# Nanobody substitutions against Si:ch211-284e13.9

The target is Si:ch211-284e13.9 from Polypteridae, possibly one domain of it.

Target sequence: MNESNIQKQCPNCRFPISRGTGQSLRTSCAICSTLYRSVFFFCWDCQRKWKSSFANNDNCGNKKCAIRAALLSMAVIEEPSSSVRGCPYFRACPFCYALVTHTNKGCKMISCGQCNKYFCYKCLSKGYCKSCSIVDNTSSLQALDLL

Starting nanobody, numbered sequentially from its first residue: EVQLQASGGGLVQAGGSLRLSCAASGRTFGIYAMAWFRQAPGKEREFVTAINSRLGKTSYTDSVKGRFTISRDNAKNTVYLEMNSLKPEDTAVYYCATDRFGYLYDLDDEDDYDYWGQGTQVTVSS

Computed backbone of the complex, before any changes:
Amino acid sequence: MNESNIQKQCPNCRFPISRGTGQSLRTSCAICSTLYRSVFFFCWDCQRKWKSSFANNDNCGNKKCAIRAALLSMAVIEEPSSSVRGCPYFRACPFCYALVTHTNKGCKMISCGQCNKYFCYKCLSKGYCKSCSIVDNTSSLQALDLL
Amino acid sequence: EVQLQASGGGLVQAGGSLRLSCAASGRTFGIYAMAWFRQAPGKEREFVTAINSRLGKTSYTDSVKGRFTISRDNAKNTVYLEMNSLKPEDTAVYYCATDRFGYLYDLDDEDDYDYWGQGTQVTVSS
Repeated sequence: MNESNIQKQCPNCRFPISRGTGQSLRTSCAICSTLYRSVFFFCWDCQRKWKSSFANNDNCGNKKCAIRAALLSMAVIEEPSSSVRGCPYFRACPFCYALVTHTNKGCKMISCGQCNKYFCYKCLSKGYCKSCSIVDNTSSLQALDLL
Repeated sequence: EVQLQASGGGLVQAGGSLRLSCAASGRTFGIYAMAWFRQAPGKEREFVTAINSRLGKTSYTDSVKGRFTISRDNAKNTVYLEMNSLKPEDTAVYYCATDRFGYLYDLDDEDDYDYWGQGTQVTVSS
């Protein structure tokens, strides 16, 4: 696996940016930096502007950085035998919005480790699932005011 | 390169209303987050309200919720602050501000605003 070629888009202009593993999360966009005549720094993980007061910090200063980063991740469950293959690697519980992942064992219906309520990992349906199409994390980001 | 002109302040009796305007000129693209801050005599400047039209977000400090409304005319790069049920504690110089890059998510952090207007005085008499 070549993790040194991870590519994401600049959150402002959408230009693709590649970088290696182990680098600082503070990332610049050459396109935006040229356009605005000032270096545009953003957080690689949570995809928001790096706060100016955190310029000498290892974190971007944005609230809920780790949660936003997890829900934005393009990583999917790839285990061939998993009942949730192709789903986002991270989910937010639709009841309490705690961050959860699937163990790759058992069915698509899981319980939240924080609130103990059941939901469908594929479609985020609360309790009984009538239809089962994989959904993205957009509704979770919106409910957390992180979109 | 962005200039902000705040206007609409004045003297008003408690319970009255005012409408402030902030017009952006100069560089006219990438202006999505516009905010109002205020500074009362002898106090630190504080966040009042902001709108980010690109992200569809508005934010208000608790003391003005239900009384103040922020809105924006994107075509004119102008933001408006409708202030109702004014109280003497709303007396302050009101400043408008915007960020350089057009992608500001946390709207209440003064340090993230790059361009500031001169301010407009609001005085609320008892």

Everything said here about structure or binding comes from computational prediction, not from measurement.

## p.Arg100Leu/p.Phe101Tyr

With p.Arg100Leu/p.Phe101Tyr in place, the binder is predicted to match the working design, so the starting sequence stays. Both positions are in CDR3. Arg100 lies against target Ser38, whereas Leu100 only grazes Tyr36. Phe101 covers Tyr36, Ser38, Val39, Phe40 and Lys49, with backbone hydrogen bonds to Asn12 and Tyr36. Tyr101 keeps Phe40 and Lys49 and adds Asn12, but loses the rest. Binder Asp99 gains a salt bridge with Lys49, which may offset those losses.

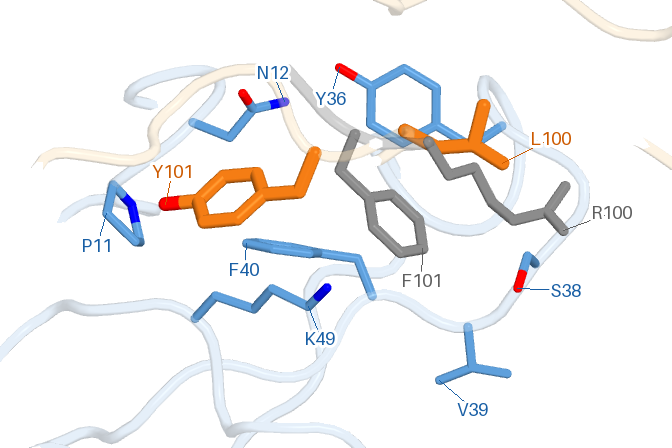
Close-up of p.Arg100Leu and p.Phe101Tyr near target Tyr36, Phe40 and Lys49, with the old side chains gray, the new ones orange and the target's residues blue. Here and below, any dashes link polar atoms that lie close in one sampled model; the discussion ignores those that don't recur across predictions.

## p.Arg54Thr/p.Arg100Pro

According to the prediction, p.Arg54Thr/p.Arg100Pro makes the binder worse at holding the target, and the starting sequence stays. In CDR2, Arg54 hydrogen-bonds to Asn12, including its backbone. In CDR3, Arg100 rests on Ser38. The variant's placement is too uncertain to read new contacts from. One plausible factor is that threonine is much shorter than arginine and uncharged, so it is poorly suited to replace the Asn12 contacts.

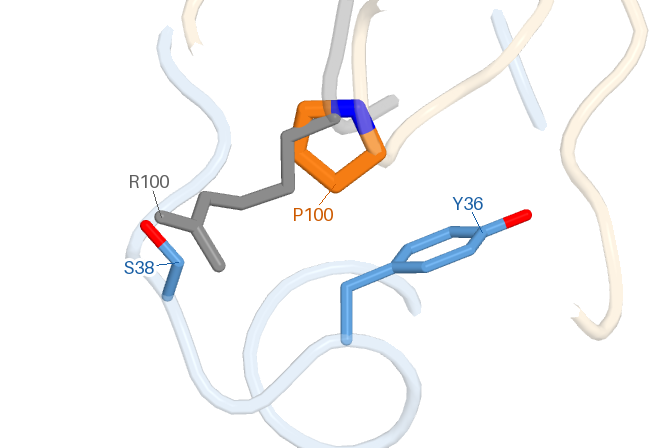
Close-up of p.Arg100Pro near target Tyr36 and Ser38.

## p.Arg100Phe/p.Gly102Arg/p.Tyr103Asp/p.Asp112Ser

After p.Arg100Phe/p.Gly102Arg/p.Tyr103Asp/p.Asp112Ser, the binder likely binds tighter, by prediction, and this variant becomes the working design. All four positions are in CDR3. Phe100 leaves Ser38 for Tyr36. Gly102 has only slight contact with Asn12, while Arg102 packs there and hydrogen-bonds through both backbone and side chain. Tyr103 covers Pro11 and Asn12; Asp103 instead forms a salt bridge with Arg14. Ser112 keeps its backbone hydrogen bond to Lys49 but swaps a salt bridge with Lys51 for a hydrogen bond.

There are costs: Arg54 loses its hydrogen bonds to Asn12, and Arg27 now sits beside the like-charged Arg37. An acid facing Arg14 is a sensible charge match, but the four substitutions can't be credited separately.

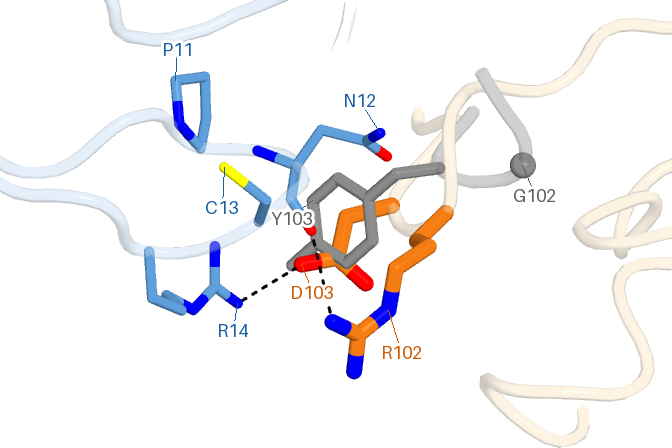
Close-up of p.Tyr103Asp and p.Gly102Arg near target Pro11, Asn12, Cys13 and Arg14, with the old binder laid onto the new pose.

## p.Tyr113Thr/p.Asp114Asn

Under the p.Tyr113Thr/p.Asp114Asn variant, interaction with the target is predicted to be strongly disfavoured, so the working design is unchanged. Tyr113, in CDR3, has only a light contact with Lys49. Its neighbor Asp114 does more, with a salt bridge to Lys49 and a hydrogen bond to Ser52. The model can't place the variant reliably. Asparagine is close to aspartate in size but has no charge, so losing the pairing with Lys49 is a likely contributor.

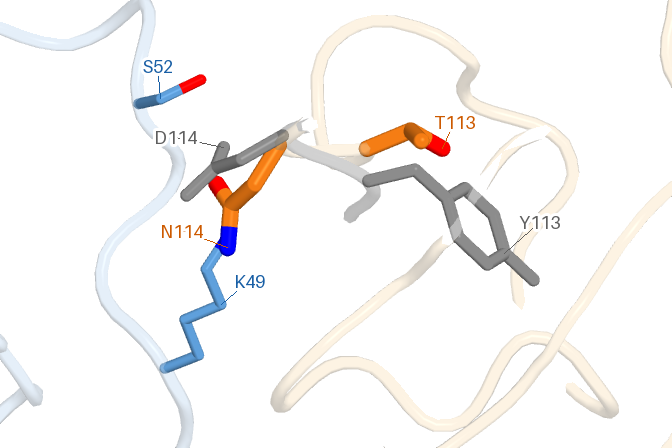
Close-up of p.Asp114Asn and p.Tyr113Thr near target Lys49 and Ser52, with the variant laid onto the earlier design's pose.

## p.Arg102Tyr/p.Asp111Ser

The p.Arg102Tyr/p.Asp111Ser substitution is predicted to reduce affinity for the target by a large margin, and it is not carried forward. Arg102 packs against Asn12 and hydrogen-bonds to it through backbone and side chain. Asp111, further along CDR3, lies on Lys51 and hydrogen-bonds to Ser53. No dependable contacts can be read for the replacements. Serine is shorter than aspartate and lacks its negative charge, which probably suits the surroundings of Lys51 less well.

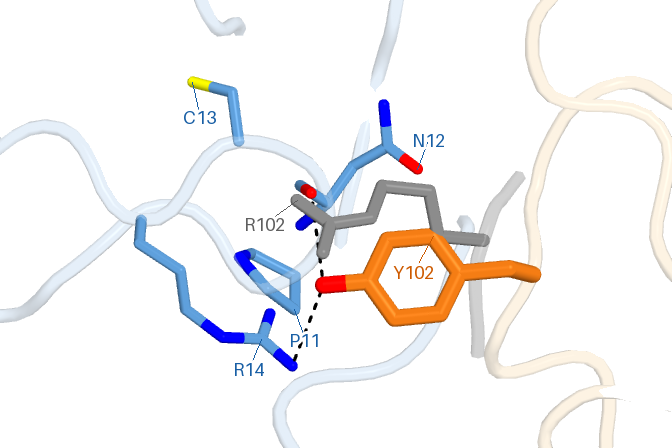
Close-up of p.Arg102Tyr near target Pro11, Asn12, Cys13 and Arg14.

## p.Lys57Met/p.Asp99Tyr

With p.Lys57Met/p.Asp99Tyr in place, the binder underperforms the working design by a wide margin in the prediction, so that design stays. Lys57, in CDR2, hydrogen-bonds to the backbone of Leu147. Asp99, at the start of CDR3, packs against Lys49 and forms a salt bridge with it. The variant's pose is unsettled. Neither replacement carries a charge, so the Lys49 salt bridge can't be kept, a probable part of the loss.

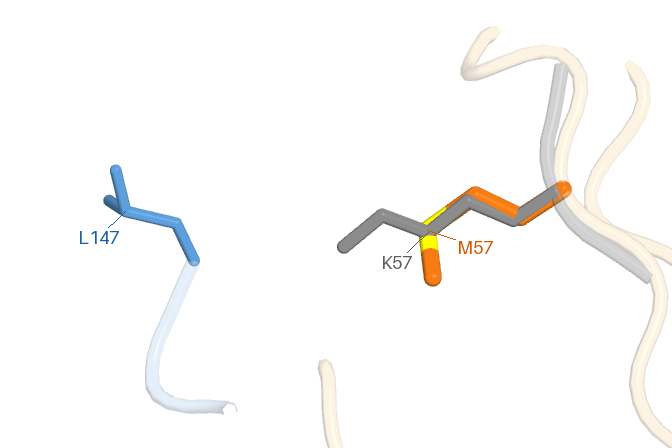
Close-up of p.Lys57Met near target Leu147, with the variant laid onto the earlier design's pose.

## p.Asp99Met/p.Asp103Val

According to the prediction, p.Asp99Met/p.Asp103Val makes the binder much worse at holding the target, and the working design stands. Here two CDR3 acids become hydrophobic: Asp99, paired with Lys49, and Asp103, paired with Arg14. Where the new side chains end up is unclear. Methionine and valine can't form salt bridges, so the likely problem is two basic target residues left without their partners. The result doesn't show which position matters more.

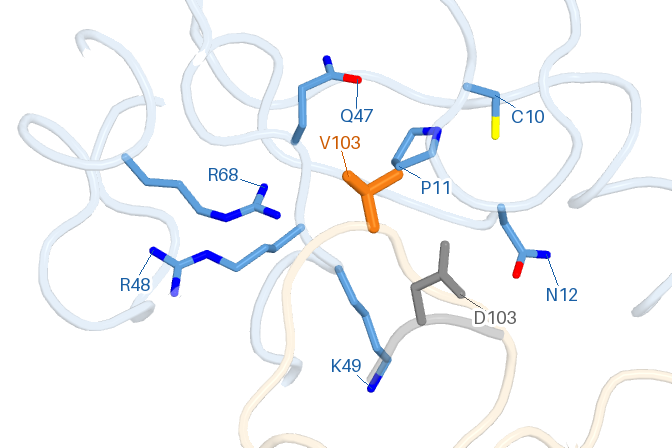
Close-up of p.Asp103Val near target residues including Asn12, Arg48, Lys49 and Arg68, with the variant laid onto the earlier design's pose.

## p.Arg27Leu/p.Phe29Trp/p.Tyr113Phe/p.Asp114Glu

After p.Arg27Leu/p.Phe29Trp/p.Tyr113Phe/p.Asp114Glu, the binder likely binds more loosely, by prediction, and the working design is kept. In CDR1, Arg27 hydrogen-bonds to the backbone of Leu35 and sits against Arg37; Leu27 has no lasting contact. Phe29 lies on Leu35, while Trp29 moves to Tyr36. In CDR3, Phe113 trades a light touch on Lys49 for one on Ser52, and Glu114 keeps both the Lys49 salt bridge and the Ser52 hydrogen bond.

Asp111 gains backbone hydrogen bonding with Ser52, while Ser112 loses its backbone hydrogen bond to Lys49. These mixed changes don't clearly explain the drop.

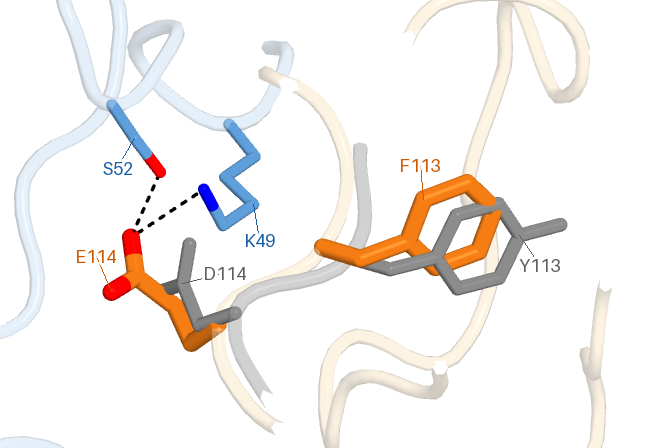
Close-up of p.Asp114Glu and p.Tyr113Phe near target Lys49 and Ser52.

## p.Gly30Lys/p.Lys57Ser/p.Asp106Gly/p.Tyr113Trp

Under the p.Gly30Lys/p.Lys57Ser/p.Asp106Gly/p.Tyr113Trp variant, interaction with the target is predicted to be heavily disfavoured, and nothing is carried forward. Gly30 in CDR1 and Tyr113 in CDR3 make only slight contacts, with Tyr36 and Lys49 respectively. Lys57 hydrogen-bonds to the backbone of Leu147, and Asp106 forms a salt bridge with Lys51. The new arrangement can't be read with confidence. Glycine has no side chain to pair with Lys51, one probable cause among four changes.

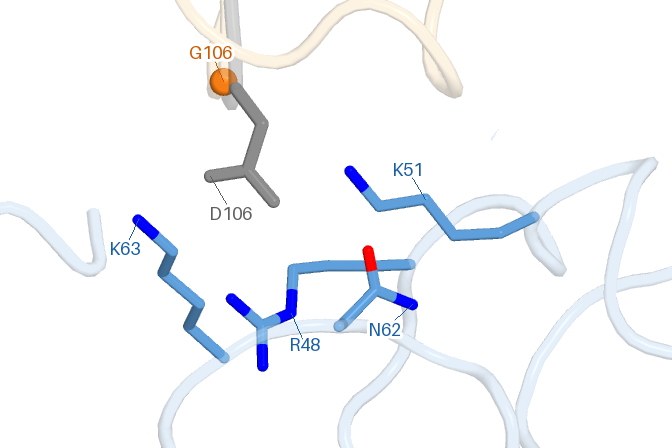
Close-up of p.Asp106Gly near target Arg48, Lys51, Asn62 and Lys63.

## p.Arg27Trp/p.Arg102Ser/p.Asp103Gln/p.Asp106Ala

The p.Arg27Trp/p.Arg102Ser/p.Asp103Gln/p.Asp106Ala substitution is predicted to reduce affinity for the target greatly, so the working design remains. Arg27 bonds to the backbone of Leu35, and Arg102 holds Asn12. Asp103 and Asp106 form salt bridges with Arg14 and Lys51. The variant has no trustworthy pose to compare. Glutamine and alanine are both uncharged, so losing two charge pairs at once is a reasonable, though unisolated, explanation.

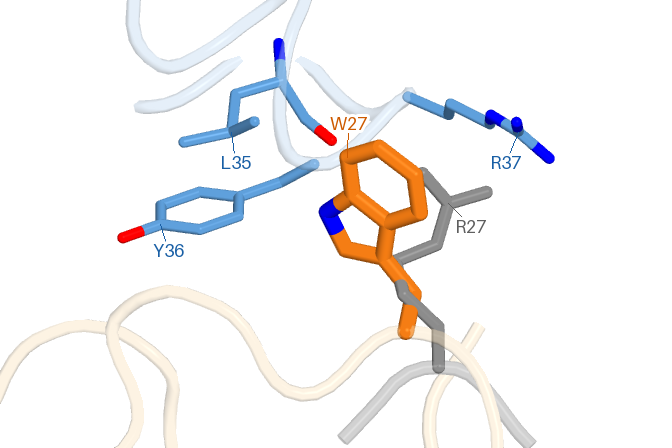
Close-up of p.Arg27Trp near target Leu35, Tyr36 and Arg37.

## p.Phe100Leu/p.Arg102Phe/p.Ser112Pro/p.Tyr113Asn

With p.Phe100Leu/p.Arg102Phe/p.Ser112Pro/p.Tyr113Asn in place, the binder falls far short of the working design in the prediction, and that design continues. Phe100 packs on Tyr36, and Arg102 both packs on and hydrogen-bonds to Asn12. Ser112 hydrogen-bonds to Lys49 through its backbone and also to Lys51, while Tyr113 barely meets Lys49. The replacements' contacts are unresolved. Phenylalanine's side chain can't hydrogen-bond as arginine's does, which may weaken the hold on Asn12.

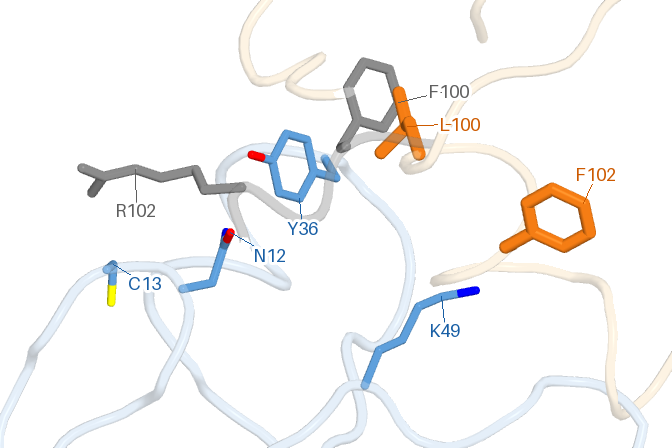
Close-up of p.Arg102Phe and p.Phe100Leu near target Asn12, Cys13, Tyr36 and Lys49, with the variant laid onto the earlier design's pose.

## p.Asp106Trp/p.Asp111Met

According to the prediction, p.Asp106Trp/p.Asp111Met makes the binder much worse at holding the target, and the working design is retained. Asp106 has a salt bridge with Lys51. Asp111 packs on the same lysine and hydrogen-bonds to Ser53. The prediction gives no firm position for either new side chain. Both lost residues are acids beside Lys51, and their replacements are neutral, so a poorer charge match is the likely reason.

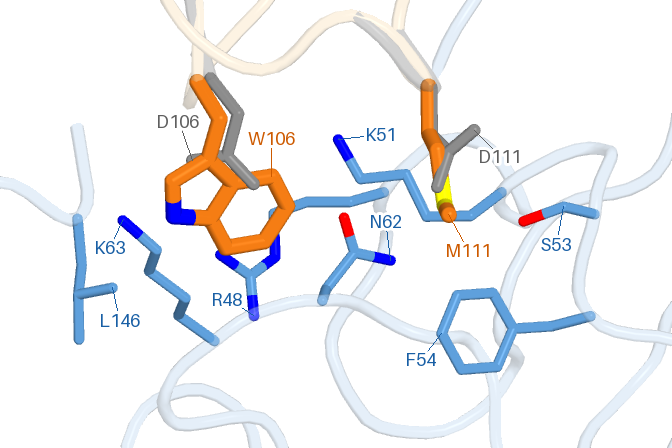
Close-up of p.Asp111Met and p.Asp106Trp near target residues including Arg48, Lys51, Ser53 and Lys63, with the variant laid onto the earlier design's pose.

## p.Arg27Tyr/p.Asp106Glu

After p.Arg27Tyr/p.Asp106Glu, the binder likely binds tighter, by prediction, and this becomes the working design. Tyr27 has no stable contact: it gives up arginine's hydrogen bond to the Leu35 backbone, but also its position beside like-charged Arg37. Glu106 keeps the salt bridge with Lys51 and adds one with Arg48, to which Tyr105 now hydrogen-bonds as well.

Phe101 loses Phe40, Asp111 loses its packing on Lys51, and Ser112 loses its backbone bond to Lys49. Glutamate keeps aspartate's charge on a longer side chain, which may help it serve two basic residues.

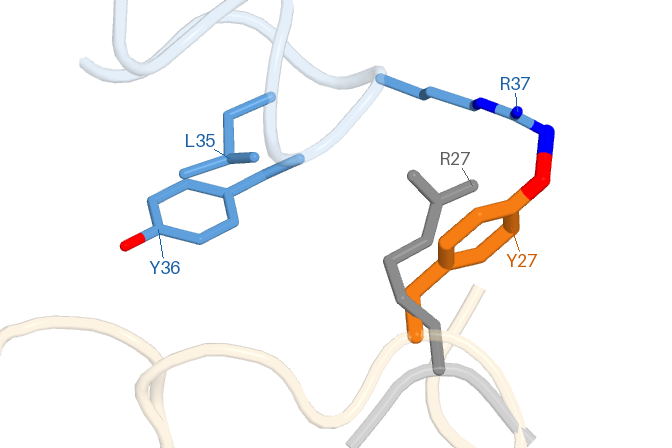
Close-up of p.Arg27Tyr near target Leu35, Tyr36 and Arg37.

## p.Phe29Ile/p.Asp114Thr

Under the p.Phe29Ile/p.Asp114Thr variant, interaction with the target is predicted to be disfavoured, so the working design stays. Phe29 packs on Leu35, but Ile29 makes only faint contact with Tyr36. Asp114 holds Lys49 by a salt bridge and Ser52 by a hydrogen bond; Thr114 keeps just a hydrogen bond to Lys49. Phe101 regains Phe40 and Asp111 regains Lys51, yet the outcome is still worse. The missing negative charge at 114 is a likely factor.

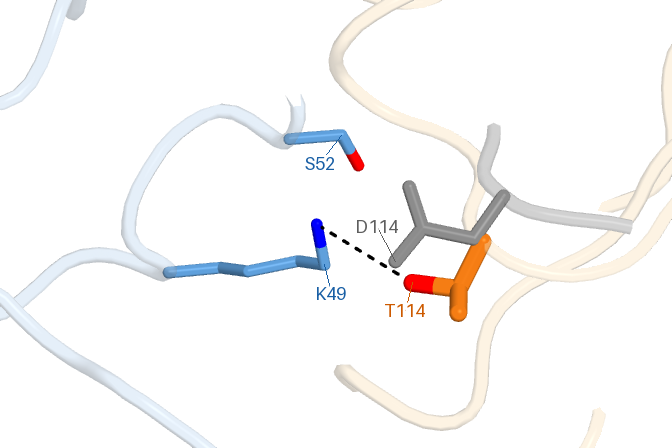
Close-up of p.Asp114Thr near target Lys49 and Ser52.

## p.Tyr27Leu/p.Phe100Leu

The p.Tyr27Leu/p.Phe100Leu substitution is predicted to enhance affinity for the target, and it becomes the working design. Neither Tyr27 nor Leu27 makes a steady contact, and Leu100 packs on Tyr36 just as Phe100 does. The differences lie elsewhere: Phe29 gains Tyr36, Phe101 regains Phe40, and Leu104 settles on Lys49. Against that, Arg102 loses its packing on Asn12, and Tyr105 and Ser112 lose hydrogen bonds to Arg48 and Lys51. The extra hydrophobic packing may help, but the contacts don't settle it.

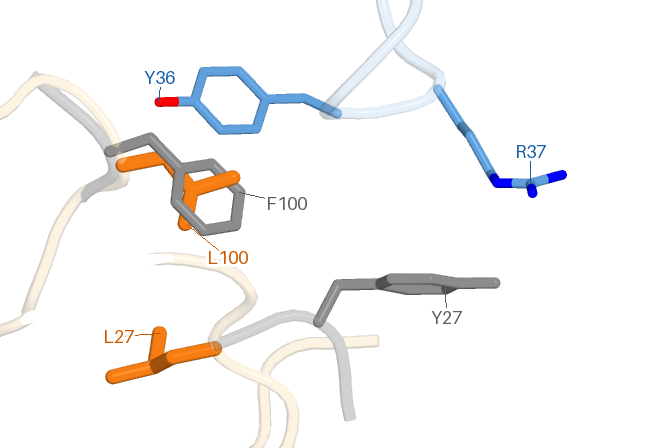
Close-up of p.Phe100Leu and p.Tyr27Leu near target Tyr36 and Arg37.

## p.Phe101Tyr/p.Arg102Lys

With p.Phe101Tyr/p.Arg102Lys in place, the binder is predicted to underperform the working design, which is kept. Phe101 packs on Pro11, Asn12, Phe40, Phe42 and Lys49. Tyr101 holds most of these and adds Arg48, but drops Phe42. Lys102 keeps Arg102's backbone hydrogen bond to Asn12. Ser112 regains its backbone bond to Lys49, while Leu104 leaves that lysine. Tyrosine is more polar than phenylalanine, which may suit Phe42 less, but the contacts explain the result only in part.

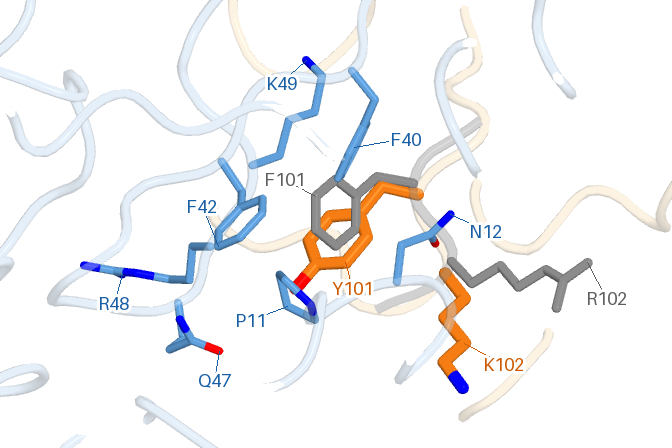
Close-up of p.Phe101Tyr and p.Arg102Lys near target residues including Pro11, Asn12, Phe40, Phe42 and Lys49.

## p.Phe29Tyr/p.Asp114Tyr

According to the prediction, p.Phe29Tyr/p.Asp114Tyr makes the binder much worse at holding the target, so the working design stands. Tyr29 keeps Leu35 but loses Tyr36. Tyr114 packs on Tyr36, giving up Asp114's salt bridge with Lys49 and hydrogen bond to Ser52. Asp99 gains contact with Tyr36, while Leu104 leaves Lys49 and Glu106 leaves Lys63. Swapping an acid for a neutral aromatic beside Lys49 is a likely part of the loss.

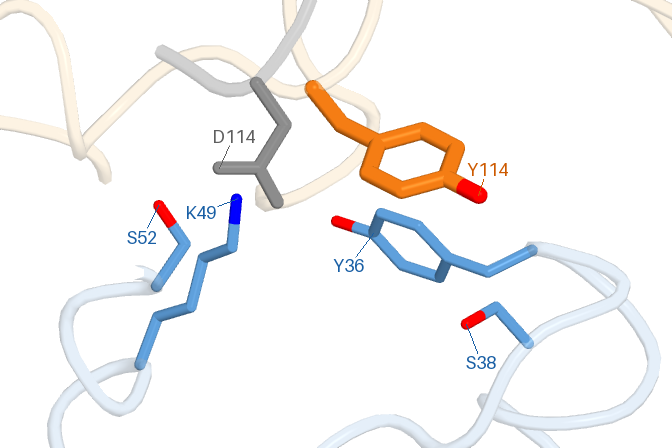
Close-up of p.Asp114Tyr near target Tyr36, Ser38, Lys49 and Ser52.

## The final design

The best design overall is the p.Tyr27Leu/p.Phe100Leu variant. Relative to the start it carries p.Arg27Leu/p.Arg100Leu/p.Gly102Arg/p.Tyr103Asp/p.Asp106Glu/p.Asp112Ser, and it is predicted to bind far better, with a confident modelled interface.

Final sequence: EVQLQASGGGLVQAGGSLRLSCAASGLTFGIYAMAWFRQAPGKEREFVTAINSRLGKTSYTDSVKGRFTISRDNAKNTVYLEMNSLKPEDTAVYYCATDLFRDLYELDDEDSYDYWGQGTQVTVSS

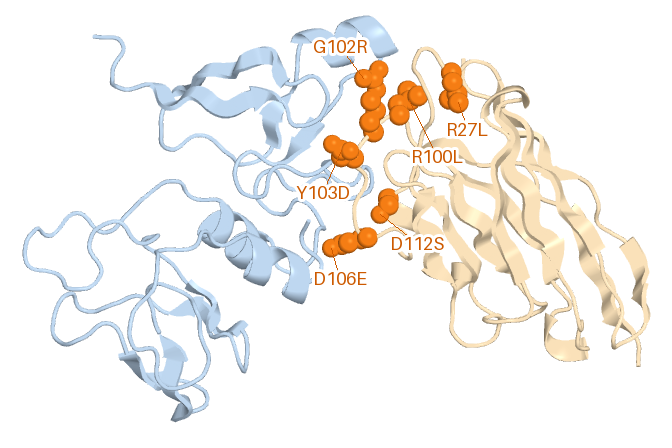
The whole final complex, with the target pale blue, the binder pale orange and the side chains that differ from the start shown as orange spheres.

## What this target wants from a binder

The predictions favor a CDR3 rich in acids, facing the target's basic patch of Arg48, Lys49 and Lys51. Asp99 and Asp114 pair with Lys49, Glu106 with Arg48 and Lys51, and Asp109 with Lys51, while Asp111 packs on Lys51. Every neutral replacement tried at 99, 106, 111 or 114 comes in a losing variant, always with other changes. Length matters less clearly: glutamate joins a gain at 106 but a loss at 114, even though its contacts there survive.

The second need is hydrophobic packing. Position 100 accepts leucine or phenylalanine against Tyr36, though leucine also appears in variants that don't improve. Phenylalanine remains the choice at 101, over Pro11, Asn12, Phe40 and Phe42; tyrosine there ties once and loses once. Phe29 serves Leu35 and Tyr36, and its tryptophan, isoleucine and tyrosine replacements all lose, each alongside a change at 114.

Arg102 is worth keeping near Asn12, since tyrosine, serine, phenylalanine and lysine all appear in losing variants. Position 27 needs no steady contact, and leucine is acceptable there in the final design. Asp103 arrives with a gain, but its Arg14 salt bridge is not among the final design's main contacts, so its role is less certain.

What to avoid, on these predictions, is stripping negative charge from CDR3 or changing several contact positions at once. Lys57 and Tyr113 also look better left alone, though no variant tests either by itself.